Engineer: The target is prostate and testis expressed protein 1 from Manis, possibly a single domain of it: MTEIVQCRMCHLQFPGEECSRGRGICAAAKEEACTTGRIFKNDGTPWLTFMGCLKNCANVNRIKWSAYLVDFRCCRGSDLCNEDL

The starting nanobody, numbered sequentially along the chain, is: EVQLVESGGGLVQAGGSLRLSCVASGITVGDEMLAWYRQPPGNERDWVATIVGAAPLYADSVKGRFTVSRDNAKNTLYLQMNSLEPEDTATYYCWDVFKDIWGQGTLVTVSS

Folding the sequences together gives this model.
Amino acid sequence: MTEIVQCRMCHLQFPGEECSRGRGICAAAKEEACTTGRIFKNDGTPWLTFMGCLKNCANVNRIKWSAYLVDFRCCRGSDLCNEDL
Amino acid sequence: EVQLVESGGGLVQAGGSLRLSCVASGITVGDEMLAWYRQPPGNERDWVATIVGAAPLYADSVKGRFTVSRDNAKNTLYLQMNSLEPEDTATYYCWDVFKDIWGQGTLVTVSS
Repeated sequence: MTEIVQCRMCHLQFPGEECSRGRGICAAAKEEACTTGRIFKNDGTPWLTFMGCLKNCANVNRIKWSAYLVDFRCCRGSDLCNEDL
Repeated sequence: EVQLVESGGGLVQAGGSLRLSCVASGITVGDEMLAWYRQPPGNERDWVATIVGAAPLYADSVKGRFTVSRDNAKNTLYLQMNSLEPEDTATYYCWDVFKDIWGQGTLVTVSS
């Protein structure tokens, strides 16, 4: 297993658009993974996407947060693998 | 009107600790995606940490030393900074990612 993988960093991305803020790269150490998080409104409408490096990342669906639902997806297989999750 | 006000900056010796506060009004911090950025003298703003719900994310340069958290009862975002280095010297800003609103900043100076 590669000890460090490079991941896409994006602070904020609107649906159908390129990264609006914070486009970059972060390094995921052994206990981290590349993540893509998707934030949905209550009715299931996609709202925002963010990307980065997350410790103890796990694939999860529909985590409730305030009036939102959040999906997390994780990968470590190759550099920038989270760009297309 | 949404306002973010940072405080807690100051002069600290290398190896020391500070806790920064960002007090919010006009929003509920628990409902927002909030971030800390810093601007070193003569440089651009650099990302430090972001909190999304219960999930914190950190820049490589601060992992293991800084902790972002919030206190919903006080409507406040915190940045606990430990093991400070002179390279951490900067004006620190909190940012509401959803609303694109910045605070005015608090200066942290780390001396050797």

Analyst: All structures and effects of sequence changes here are computed predictions, not measurements.

Engineer: The first trial is F98V. This CDR3 phenylalanine rests against the target's I39, W47, L48, W65 and Y68. Does the mutation improve, impair or maintain predicted binding?

Analyst: It likely maintains it, and the parent sequence stays. Of those partners, valine keeps only W47, but a new backbone hydrogen bond to target R21 may compensate.

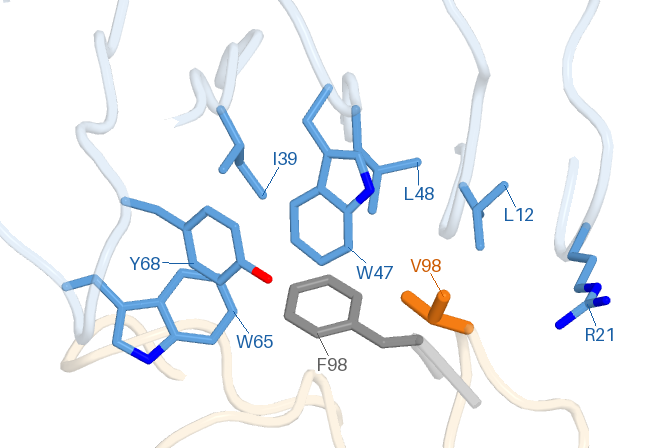
F98V near target R21, W47 and W65, with the old side chain gray, the new one orange and target residues blue. In every panel, a dashed line is a polar contact in that particular model; the text goes by what most predictions agree on, which may be fewer bonds.

Engineer: In CDR2, A55 grazes target L54 and F72. Would one expect A55K to bind less well than the parent sequence?

Analyst: Yes, weaker binding is expected. No reliable pose emerges, but a long, charged side chain probably suits those hydrophobic neighbors poorly.

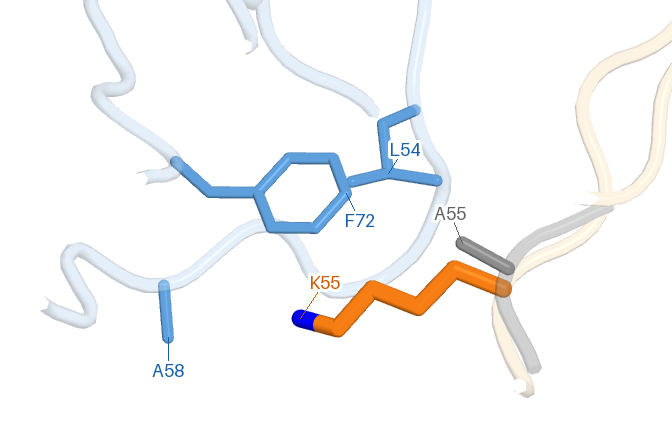
A55K beside target L54, A58 and F72.

Engineer: G53, also in CDR2, only brushes target W65. Is G53R predicted to be better, worse or a tie?

Analyst: Far worse, with no dependable placement of the binder. Arginine may be bringing charge into a spot that favors nonpolar contact.

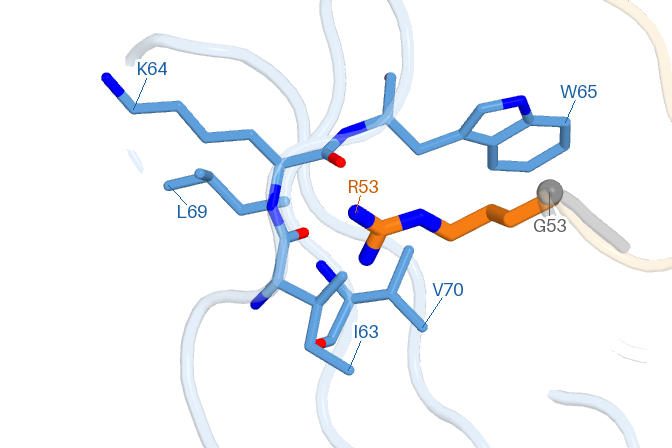
G53R laid onto the earlier pose, near target I63, W65 and V70.

Engineer: G30 in CDR1 makes a backbone hydrogen bond to target W65. What is your estimate for G30E?

Analyst: It likely improves binding, and E30 joins the parent sequence. The backbone bond persists, and the binder's W47 gains a hydrogen bond to target H11. The glutamate side chain adds no contact, so the cause is unclear.

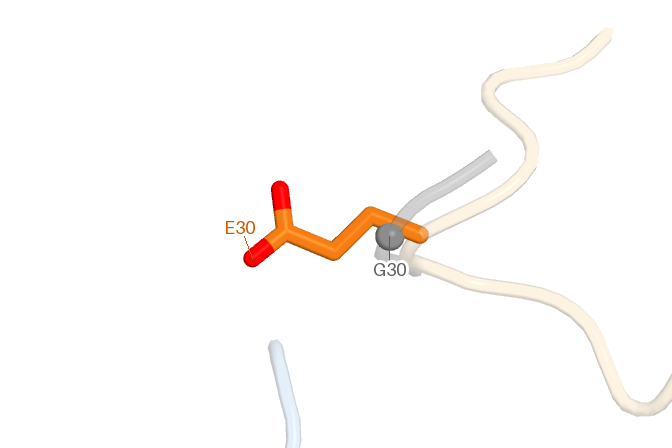
G30E, with no target residue close enough to be drawn.

Engineer: Next come T50E and D100R. T50 in CDR2 lies against target H11 and hydrogen-bonds to it, while D100 in CDR3 touches target R21. Should we anticipate weaker binding?

Analyst: Yes, much weaker, and the pose is uncertain. R100 could repel R21, or glutamate could disturb the fit around H11; the pair cannot be separated.

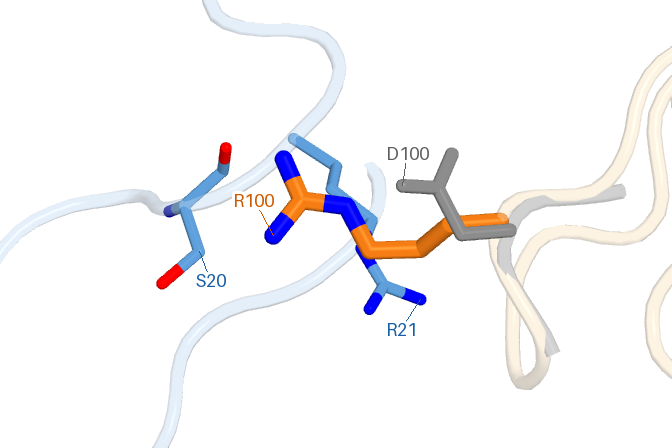
D100R laid onto the earlier pose, beside target S20 and R21.

Engineer: The binder's E32, in CDR1, and G53 both skim target W65. How would you label E32D with G53R?

Analyst: Far worse in the prediction, without a trustworthy pose. G53R already fares that badly alone, so this says little about aspartate at 32.

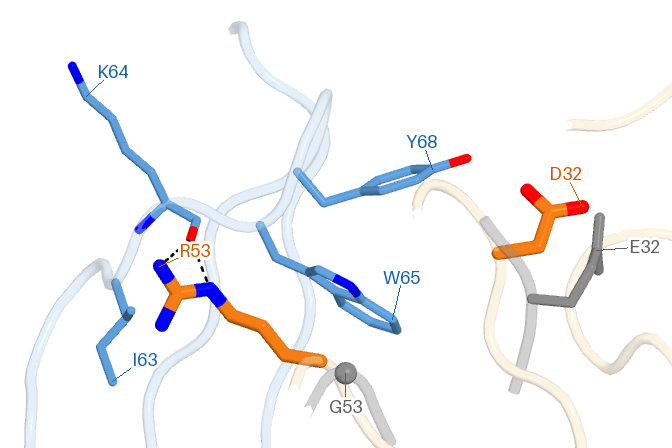
E32D and G53R near target I63, K64, W65 and Y68.

Engineer: V97 in CDR3 contacts target H11 and L12, F98 retains its hydrophobic partners, and both backbones hydrogen-bond to target R21. What does V97R with F98P do?

Analyst: It likely impairs binding severely, leaving no credible pose. Arginine brings positive charge near R21, while proline removes an aromatic ring and a backbone hydrogen-bond donor. Either could be responsible.

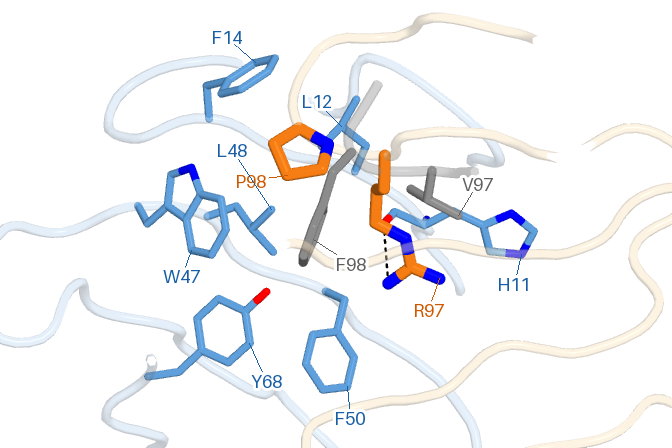
V97R and F98P near target H11, L12, W47 and Y68.

Engineer: Now take E32W with F98V, replacing the binder's light touch on target W65 and the ring beside target W47 and Y68. Is weaker binding expected?

Analyst: Yes, far weaker, with the pose unresolved. The earlier F98V tie casts suspicion on the bulky tryptophan, but that was before G30E, so valine could contribute too.

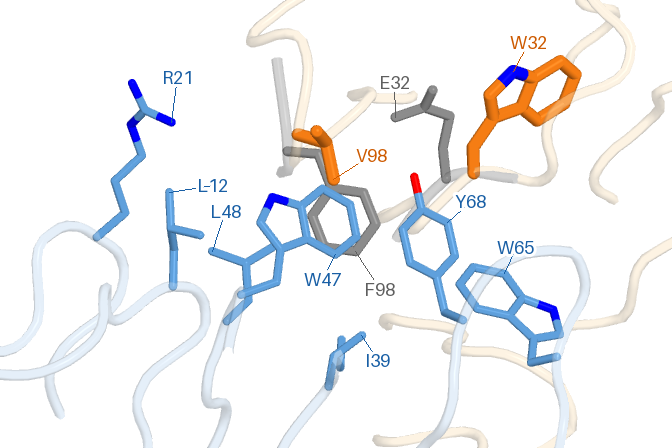
E32W and F98V near target W47, W65 and Y68.

Engineer: D31 in CDR1 hydrogen-bonds to target S66 and, through backbone, to Y68; binder E32 still grazes target W65. Better, worse or tie for D31A with E32Q?

Analyst: A predicted tie, so neither is kept. Alanine loses the S66 bond but retains the one to Y68, and glutamine stays peripheral. Neither negative charge appears essential.

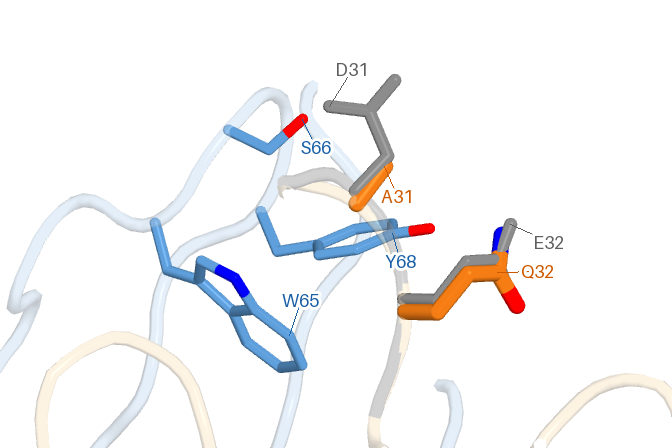
D31A and E32Q beside target W65, S66 and Y68.

Engineer: What about F98L alone, where the ring meets target I39, W47, L48, W65 and Y68?

Analyst: It likely impairs binding greatly, and no firm pose results. Leucine may fit this aromatic patch less well, though that does not explain why the smaller valine is tolerated in the starting design.

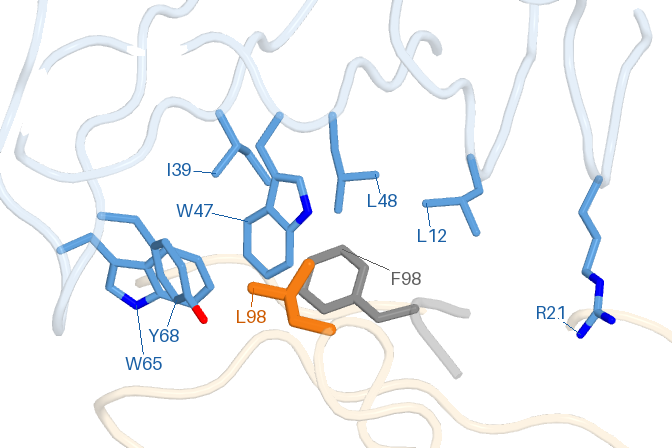
F98L among target I39, W47, L48, W65 and Y68.

Engineer: The next trial pairs G53I and L57F in CDR2. G53 hardly reaches target W65, and L57 leans on target G52. Would one anticipate a loss?

Analyst: No, better binding is anticipated, and both enter the parent sequence. I53 nestles against target I63, W65 and V70, while F57 spreads over target T35, F50, G52, L54 and F72. Both plausibly bury more hydrophobic surface, though their shares are unknown.

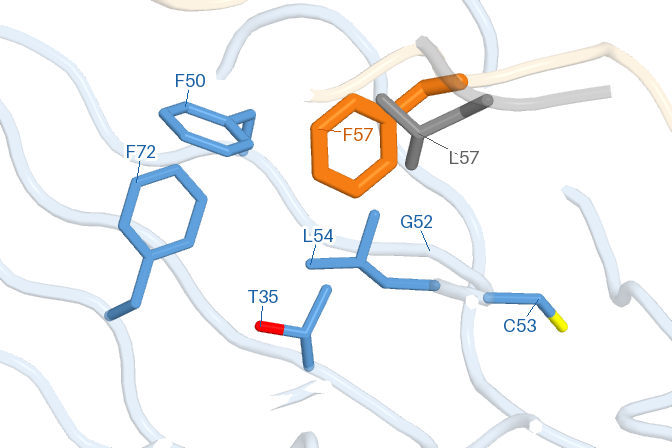
L57F among target T35, F50, G52, L54 and F72.

Engineer: D31 now has a backbone bond to target S66, and I53 has those nonpolar contacts. Which label fits D31N with I53G?

Analyst: Far worse, as modelled. Asparagine touches and hydrogen-bonds to S66, but glycine merely brushes W65. Since position 31 tolerates alanine in an earlier pair, losing the isoleucine is the likelier cause.

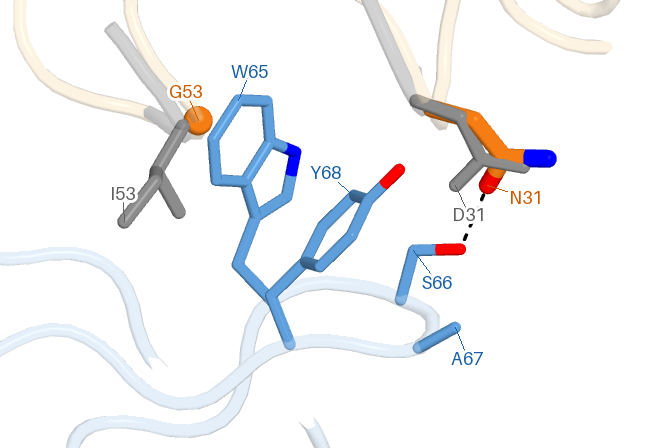
D31N and I53G near target W65, S66 and Y68, with the old binder laid onto the new pose.

Engineer: P56 in CDR2 skims target C53 and L54, and V97 rests on target L12. Estimate the effect of P56L with V97Y.

Analyst: It likely impairs binding. Leucine only grazes L54, and tyrosine contacts H11 in place of L12. Losing proline's rigidity or valine's compact fit could account for it.

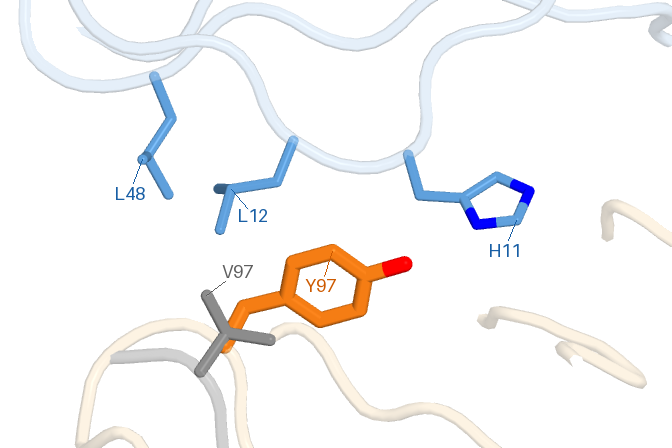
V97Y beside target H11, L12 and L48.

Engineer: A35 in CDR1 scarcely meets target H11, while I53 sits against target I63, W65 and V70. Should A35Y with I53K bind less well?

Analyst: Yes, much less well is the expectation. Tyrosine lies against H11 and hydrogen-bonds to its backbone, but binder Y37 stops packing against target H11 and R21. Lysine keeps I63 and W65 but loses V70. Crowding near H11 and charge on a hydrophobic patch are both plausible costs.

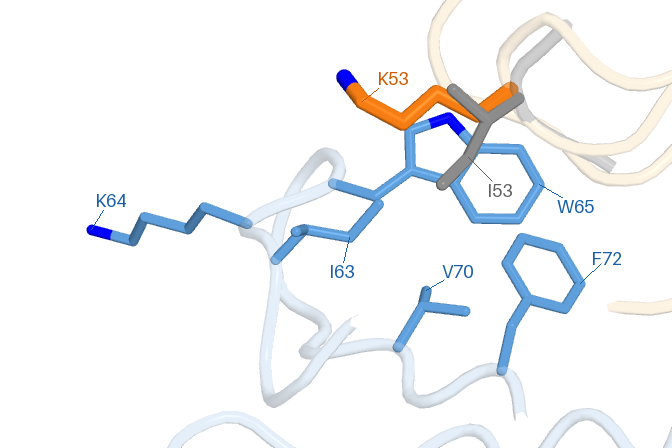
I53K near target I63, W65, V70 and F72.

Engineer: T50 still touches and hydrogen-bonds to target H11, and F98 contacts target I39, W47, W65 and Y68. How do you tag T50K with F98W?

Analyst: Predicted worse. Lysine bonds to both the side chain and backbone of H11 and reaches target F50, while tryptophan trades I39 for L48. The contacts give no clear explanation, though burying lysine's charge may be costly.

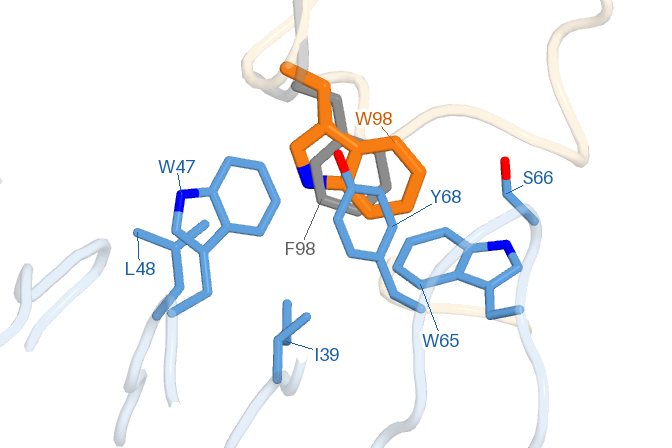
F98W among target I39, W47, L48, W65 and Y68.

Engineer: Consider T50H with A59I in CDR2. T50 engages target H11 as before, and A59 touches target M9. Does binding improve, decline or hold?

Analyst: It likely improves, and both are kept. Histidine preserves the H11 contact and hydrogen bond and also meets target F50, while isoleucine stays on M9. The binder's Y37 and W47 gain hydrogen bonds to target R21 and H11, respectively. Larger, mostly uncharged side chains may fill the space better, but neither mutation can be credited alone.

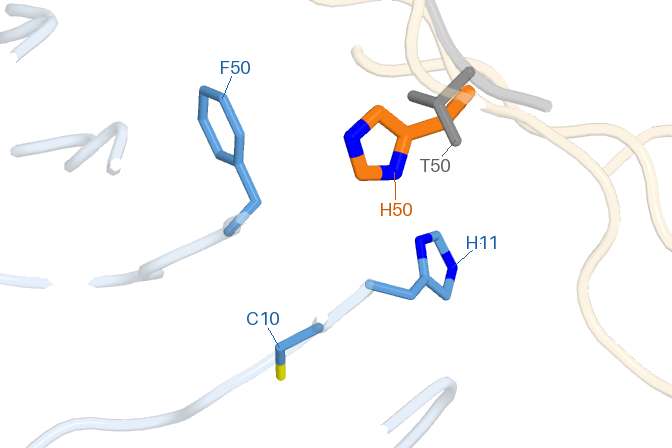
T50H beside target C10, H11 and F50.

Engineer: Which design comes out best overall?

Analyst: The one carrying G30E, T50H, G53I, L57F and A59I. It has a confidently modelled interface and is predicted to bind far better than the start: EVQLVESGGGLVQAGGSLRLSCVASGITVEDEMLAWYRQPPGNERDWVAHIVIAAPFYIDSVKGRFTVSRDNAKNTLYLQMNSLEPEDTATYYCWDVFKDIWGQGTLVTVSS

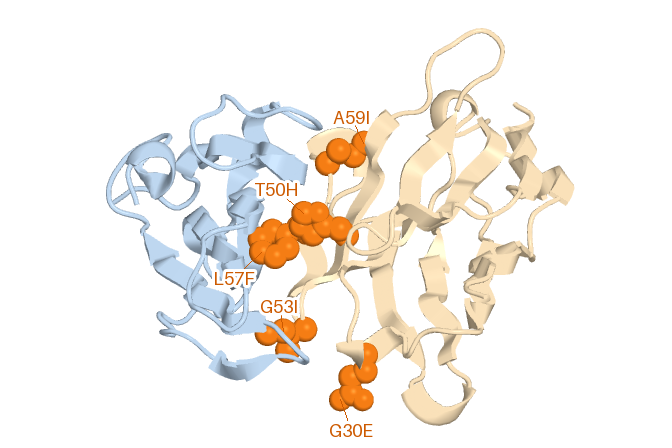
The whole final complex, with the target pale blue, the binder pale orange and side chains that differ from the start as orange spheres.

Engineer: What does this target want from a binder?

Analyst: The predictions favor broad hydrophobic coverage from CDR2: isoleucine at 53 against target I63, W65 and V70, phenylalanine at 57 across target F50, G52 and L54, and isoleucine at 59 on target M9. In CDR3, they favor keeping the compact V97 on target L12 and F98 on the patch around target W47, W65 and Y68.

Target H11 appears to suit rings that can both pack and hydrogen-bond, supplied by the binder's Y37, W47 and H50. Further polar contacts come from binder D60 and K63 to the backbone of target A27, and from K63 in a salt bridge with target E32. Glutamate is preferred to glycine at binder position 30, for reasons that remain unclear.

The predictions argue against arginine at 53, lysine at 55 and leucine at 98. Lysine at 53, charged residues at 50 and bulky ones at 32, 35 or 97 also look unfavorable, though that evidence comes only from paired mutations.